The target is a DUF5666 domain-containing protein from an Acidobacteriota bacterium.

Target sequence: MMKKMFALLSMTLLTAGLSFAGEWTGFVSDAKCAKNAAGHAGCAKKCIEGGQAAVLVDEAGKVYQIANQDKVKALAGEKVKVTGSEADGKITVQSAEKVG

Starting nanobody, numbered sequentially like the target: EVQLLESGGGLVQPGGSLRLSCAASGRTSSIFAMAWFRQAPGKERELVSEILFGGYTNYADSVKGRFTISRDNSKNTLYLQMNSLKPEDTAVYYCNAKLGVANPDLEYWGQGTLVTVSS

Backbone model:
Amino acid sequence: MMKKMFALLSMTLLTAGLSFAGEWTGFVSDAKCAKNAAGHAGCAKKCIEGGQAAVLVDEAGKVYQIANQDKVKALAGEKVKVTGSEADGKITVQSAEKVG
Amino acid sequence: EVQLLESGGGLVQPGGSLRLSCAASGRTSSIFAMAWFRQAPGKERELVSEILFGGYTNYADSVKGRFTISRDNSKNTLYLQMNSLKPEDTAVYYCNAKLGVANPDLEYWGQGTLVTVSS
Repeated sequence: MMKKMFALLSMTLLTAGLSFAGEWTGFVSDAKCAKNAAGHAGCAKKCIEGGQAAVLVDEAGKVYQIANQDKVKALAGEKVKVTGSEADGKITVQSAEKVG
Repeated sequence: EVQLLESGGGLVQPGGSLRLSCAASGRTSSIFAMAWFRQAPGKERELVSEILFGGYTNYADSVKGRFTISRDNSKNTLYLQMNSLKPEDTAVYYCNAKLGVANPDLEYWGQGTLVTVSS
């Protein structure tokens, strides 16, 4: 009885807590502008200010969604170091600051 | 600041190949994109190819399948492999670097290297 209740709590914690702390470095962009820089300089900033969701693009080209957009809006188009947690390609930002 | 220095231009026959190099120095860690542009006599400068921080590449339609852009981050060097060259490819080729997408005034150009494709 206790063993089954413990296993159920463990399964609940696994499903509810499947996010991983991490640190990411990349550019704050949106998906459209992340792939076309030379013809559309400043596009990411304008698109995000116009309501497009911000994403983080790392050096390997992986695109991360950002759960709490307010943490990154002011950094649109900048290279940033982000700390926080990640689940299923979506980062919940604890801190973000411009680098470089 | 970023400084860019192109090399590898020259005279080549149609169907030939050249490899252009662009050595970058200065604040290279902040570069969002590097690109090759070209300008033929009497024409506007046009984008040839670009490579972004995440490794995405783009090509002008006129060079797709013939030109390959690449980057060696350990040497801070951008390359353009140009195969199957045509007389229409004759131009001064310029290296370009952009720092961040939010500020178009942070853009740097090299001096250019001449490519002549002629019999």

Every binding verdict here rests on computed structures, and neither the structures nor the outcomes are measured.

Problem: How does swapping S to A at position 30 stack up against the template, the best design so far, in predicted binding?

Solution: Behind it. Binder S30, in CDR1, only grazes target F27 and G100, yet the mutant has no reliable placement. Such faint contacts do not explain the loss.

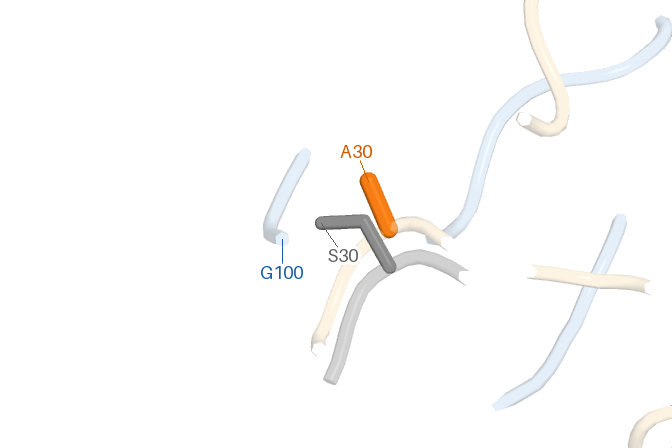
S to A at position 30 near target G100, with the old side chain gray, the new one orange and target residues blue. Only one of the repeated predictions is pictured each time, with dashes for its possible hydrogen bonds; a bond that most other predictions lack is treated as absent in the text.

Problem: Is predicted binding tighter, looser or the same with E to Q at position 50?

Solution: Looser. Binder E50, in CDR2, rests against target A38 and hydrogen-bonds to its backbone, whereas the mutant docks uncertainly. Glutamine keeps the length but drops the charge, suggesting that this loop prefers a carboxylate.

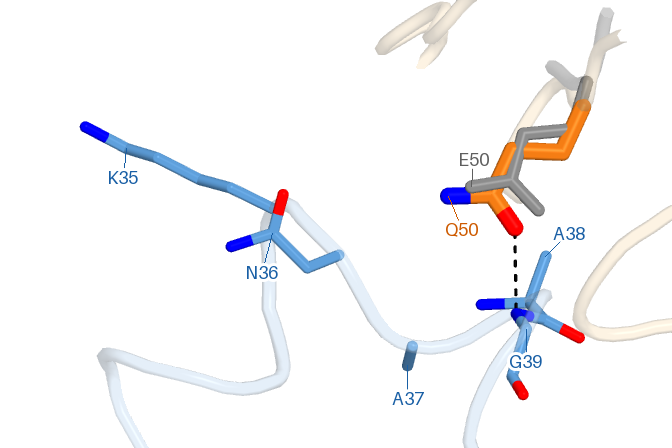
E to Q at position 50, beside target K35 through G39.

Problem: Does A to Y at position 102 tend to improve or spoil modelled binding?

Solution: It improves it, and this mutant becomes the template. Binder A102, in CDR3, only skims the target. Tyrosine lies against target C33, C43, A44, K45, I48, A76 and G77 and hydrogen-bonds to D30, including its backbone. Binder V101 also gains contact with target S29. The ring probably fills space that alanine leaves empty while supplying a polar anchor.

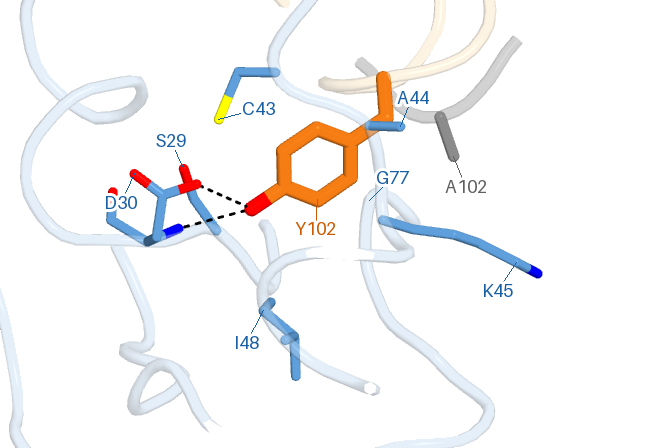
A to Y at position 102, among target D30, C43, K45 and G77.

Problem: Could you say whether S to A at position 30, with F to Y at position 53, is favorable for predicted binding?

Solution: It is about neutral, so the template stays. Binder position 30 remains peripheral, and Y53 in CDR2 covers the same target residues as phenylalanine: G26, F27, D58, E59 and K79. Binder Y102 loses its bonds to target D30, while Y56 and V101 gain contact with target A34 and A44, respectively. These shifts may offset each other.

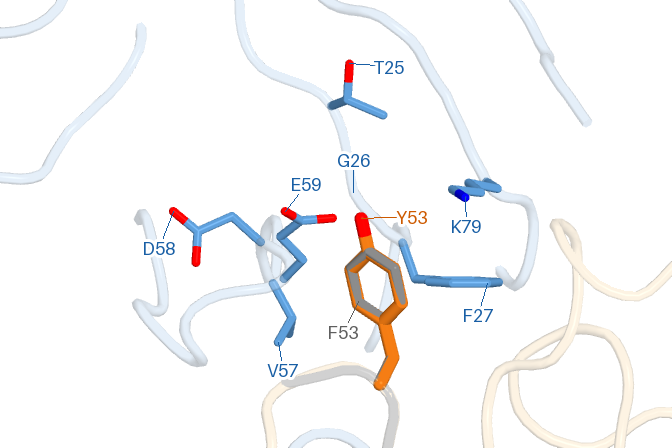
F to Y at position 53, near target F27, D58, E59 and K79.

Problem: Is S to A at position 30, with K to A at position 98, a predicted upgrade?

Solution: No, it is a downgrade. Binder A30 still grazes target F27, and CDR3 position 98 trades a faint touch on target A37 for contact with H40. Binder Y102 bonds to the backbone of target N36 and A37 instead of D30. That may be a poorer arrangement, but neither swap can be blamed alone.

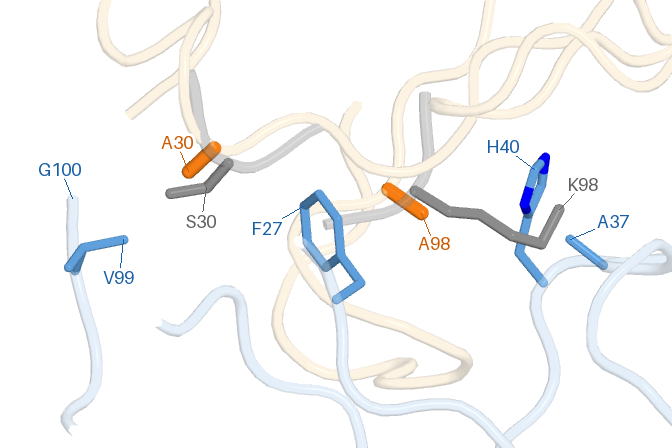
S to A at position 30 and K to A at position 98, with target F27, A37 and H40.

Problem: Is the mutant with R to L at position 27 and F to Y at position 53 predicted to bind more strongly?

Solution: Yes, and both swaps join Y102 in the template. Binder R27, in CDR1, only brushes target G100, and leucine makes no lasting contact. Y53 keeps the phenylalanine's neighbors. Binder S30 now nestles against target F27 and K79 and hydrogen-bonds to K79, while binder S29 loses its backbone bond there. CDR1 may be seated better, though the credit belongs to the pair.

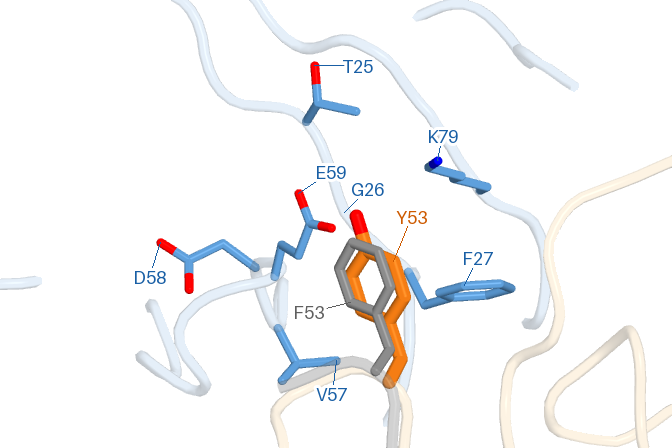
F to Y at position 53, beside target G26, F27, E59 and K79.

Problem: How does N to R at position 58 compare with the template in computed binding?

Solution: Far behind it. Binder N58, in CDR2, hydrogen-bonds to the backbone of target K35, and the mutant finds no dependable pose. A long, positive side chain probably suits this close approach to a lysine poorly.

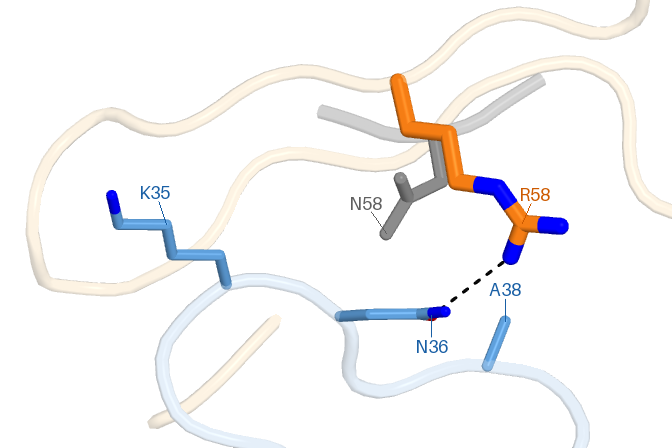
N to R at position 58, near target K35, N36 and A38.

Problem: What is the predicted verdict on Y to R at position 53: tighter, looser or the same?

Solution: Much looser. The binder's ring spans target G26, F27, D58, E59 and K79, but the arginine mutant cannot be placed with confidence. Despite the nearby acidic residues, a flat ring seems to matter more than a positive charge.

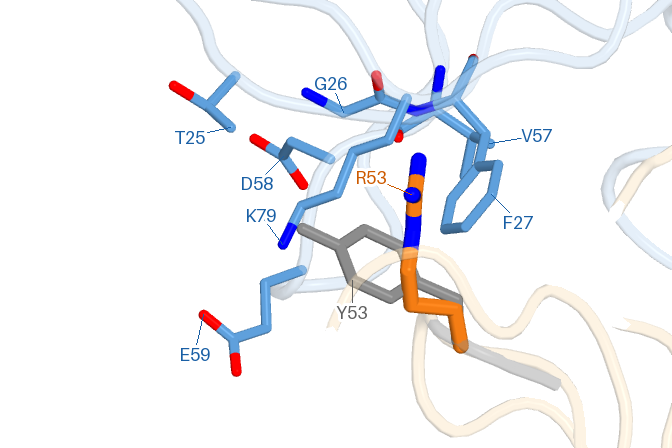
Y to R at position 53, overlaid on the template's pose near target F27, D58 and E59.

Problem: Is L to H at position 52 expected to help or harm binding?

Solution: It is expected to harm it greatly. Binder L52, in CDR2, lies along target K35, N36 and A37. Histidine shifts toward A34 and K35, bonding to the backbone of C33 and A34, while binder framework residues F37 and L47 lose target A38. The new hydrogen bonds apparently cannot replace leucine's nonpolar fit.

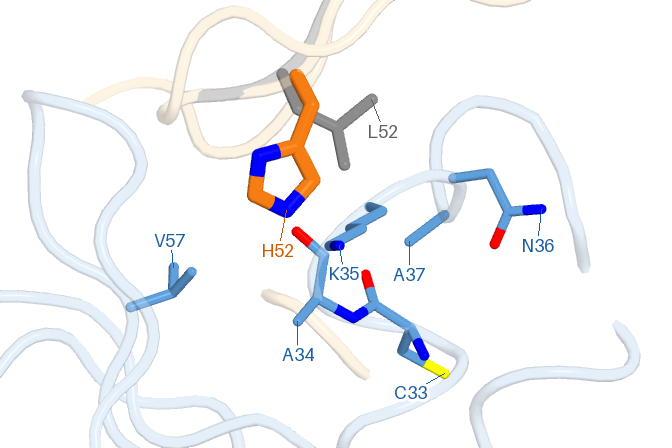
L to H at position 52, beside target C33 through A37.

Problem: Would L to W at position 99 be favorable for modelled binding?

Solution: No, strongly unfavorable. Binder L99, in CDR3, has only glancing contact with target F27, and the mutant lacks a convincing pose. The bulky indole may crowd the interface or distort the loop, though the contacts cannot settle this.

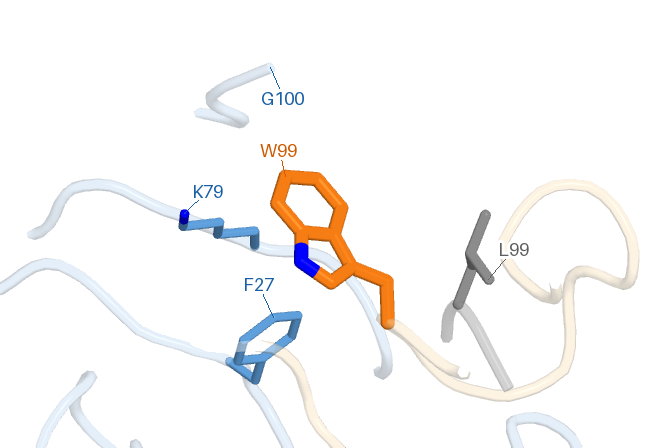
L to W at position 99, near target F27, K79 and G100.

Problem: Do the predictions make Y to F at position 53, with N to Q at position 58, an upgrade?

Solution: No, a large downgrade. Binder F53 keeps the ring's contacts except target G26, while Q58 bonds to target N36 instead of the K35 backbone. Since phenylalanine serves in earlier templates, the longer amide is a plausible cause, but this mutant does not isolate it.

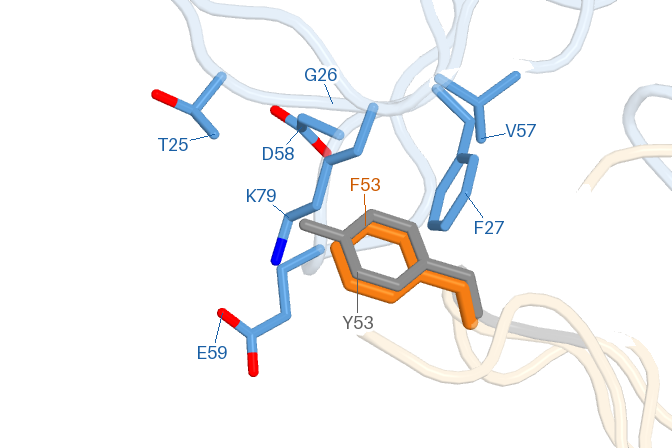
Y to F at position 53, among target G26, F27, D58 and K79.

Problem: Does L to T at position 52 give stronger predicted binding?

Solution: No, it appears weaker. Where the binder's leucine fits against target K35, N36 and A37, threonine hardly reaches them. Like histidine, it is more polar and differently shaped, which suggests that this spot needs leucine's nonpolar bulk.

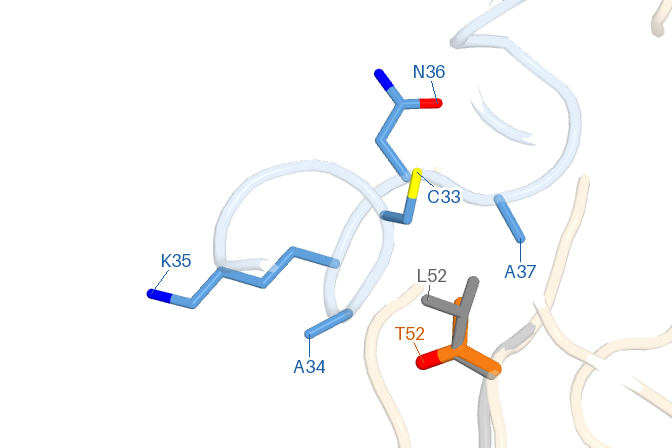
L to T at position 52, alongside target C33 through A37.

Problem: Where does I to V at position 31 stand against the template in predicted binding?

Solution: Far behind it. Either CDR1 side chain only brushes target F27. Yet binder S30 loses its bond to the target G100 backbone, G54 its backbone bond to target G61, and L52 its contact with target N36, despite gains at target V57 and C33. Isoleucine may support the binding loops from within.

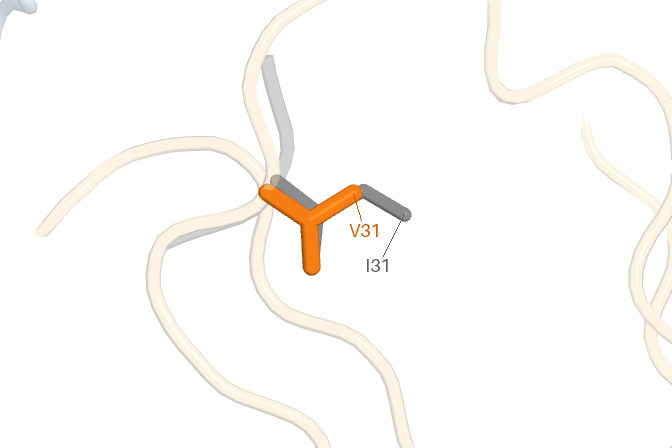
I to V at position 31, with no target residue close enough to draw.

Problem: With E to S at position 50, is computed binding tighter, looser or unchanged?

Solution: Much looser. In this template, binder E50 touches target N36 and A37 and bonds to the backbone of A37 and A38. The mutant adopts a different pose, with serine bonding to the target E59 backbone. Alongside the glutamine result, this suggests that both reach and negative charge matter.

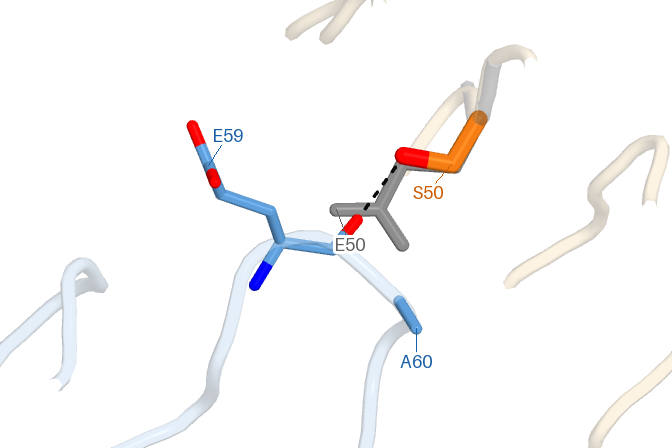
E to S at position 50, with the template overlaid on the mutant's pose near target E59 and A60.

Problem: Does Y to W at position 53 improve or spoil predicted binding?

Solution: It spoils it badly. The binder's tryptophan retains target F27, D58, E59 and K79, trading G26 for V57, and binder E50 gains contact with target A38. These changes hardly explain so large a drop, though the site may prefer a single ring.

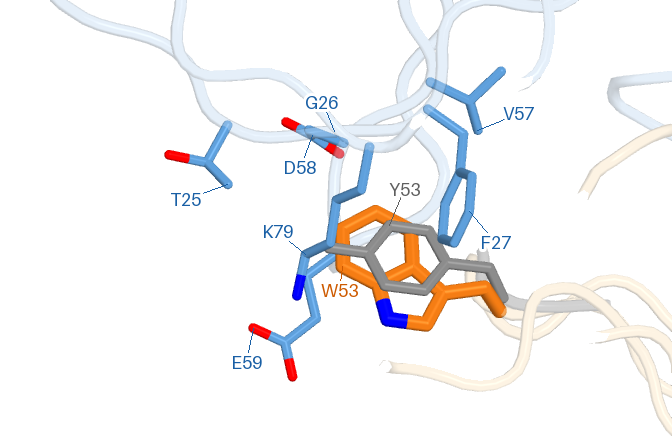
Y to W at position 53, near target G26, F27, V57 and K79.

Problem: Could Y to F at position 53, with Y to S at position 102, favor modelled binding?

Solution: No, the pair is strongly unfavorable, and no trustworthy pose emerges. In the template, binder Y53 covers the target F27 patch, while Y102 lies against target S29, A76 and G77 and bonds to D30. Serine probably cannot span that site, which fits the earlier gain over alanine, but the swaps are not separated here.

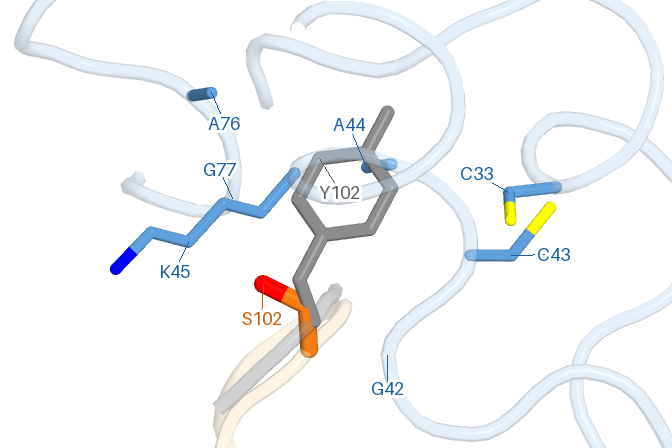
Y to S at position 102, with target C33, C43, A76 and G77.

Problem: Is F to N at position 32 an upgrade in predicted binding?

Solution: No, a steep downgrade. Binder F32, in CDR1, bridges target F27 and A37, and the mutant has no reliable docking position. A small polar amide probably cannot cover these nonpolar side chains.

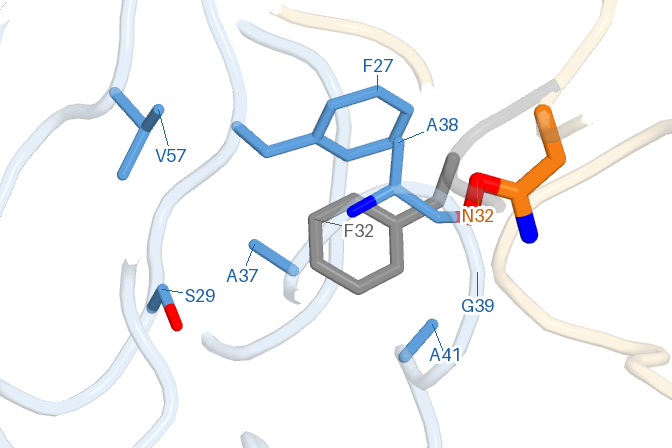
F to N at position 32, near target F27, S29 and A37.

Problem: Is S to F at position 30, with Y to P at position 53, predicted to strengthen binding?

Solution: No, it appears far weaker, with no confidently placed complex. Binder S30 bonds to target K79 and the G100 backbone, which phenylalanine's side chain cannot do. Proline removes the ring beside target F27 and constrains the CDR2 backbone. Either swap could be responsible.

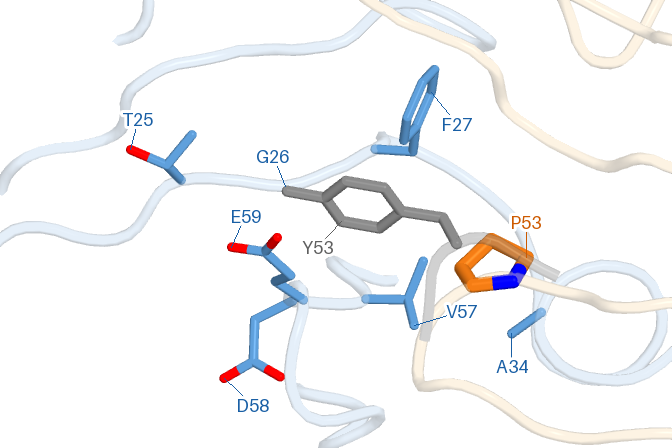
Y to P at position 53, overlaid on the template's pose near target F27, D58 and E59.

The best design overall carries R to L at position 27, F to Y at position 53 and A to Y at position 102. Its predicted binding is far better than the start's, with moderate confidence in the modelled interface.

Final sequence: EVQLLESGGGLVQPGGSLRLSCAASGLTSSIFAMAWFRQAPGKERELVSEILYGGYTNYADSVKGRFTISRDNSKNTLYLQMNSLKPEDTAVYYCNAKLGVYNPDLEYWGQGTLVTVSS

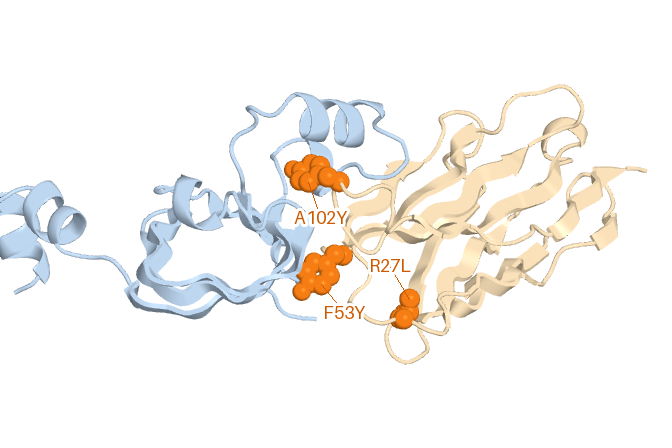
The final complex, with the target pale blue, the binder pale orange and side chains that differ from the start as orange spheres.

For this target, the predictions favor aromatic binder residues around target F27: phenylalanine at 32 and tyrosine or phenylalanine at 53. Tyrosine at binder 102, reaching target D30 and G77, gives the clearest single gain. Along target K35 to A38, they favor binder E50 and N58 for backbone hydrogen bonds and L52 for nonpolar fit, with framework F37 and L47 against target A38. Binder S30 offers a small hydroxyl beside target K79, while G54 and Y56 hold target G61, and V101 holds target G77.

The predictions argue against removing the carboxylate at binder 50, putting polar residues at 32 or 52, placing arginine at 53 or 58, or enlarging the ring at 53. They also favor keeping binder I31 and L99, where swaps prove costly even though those side chains scarcely meet the target.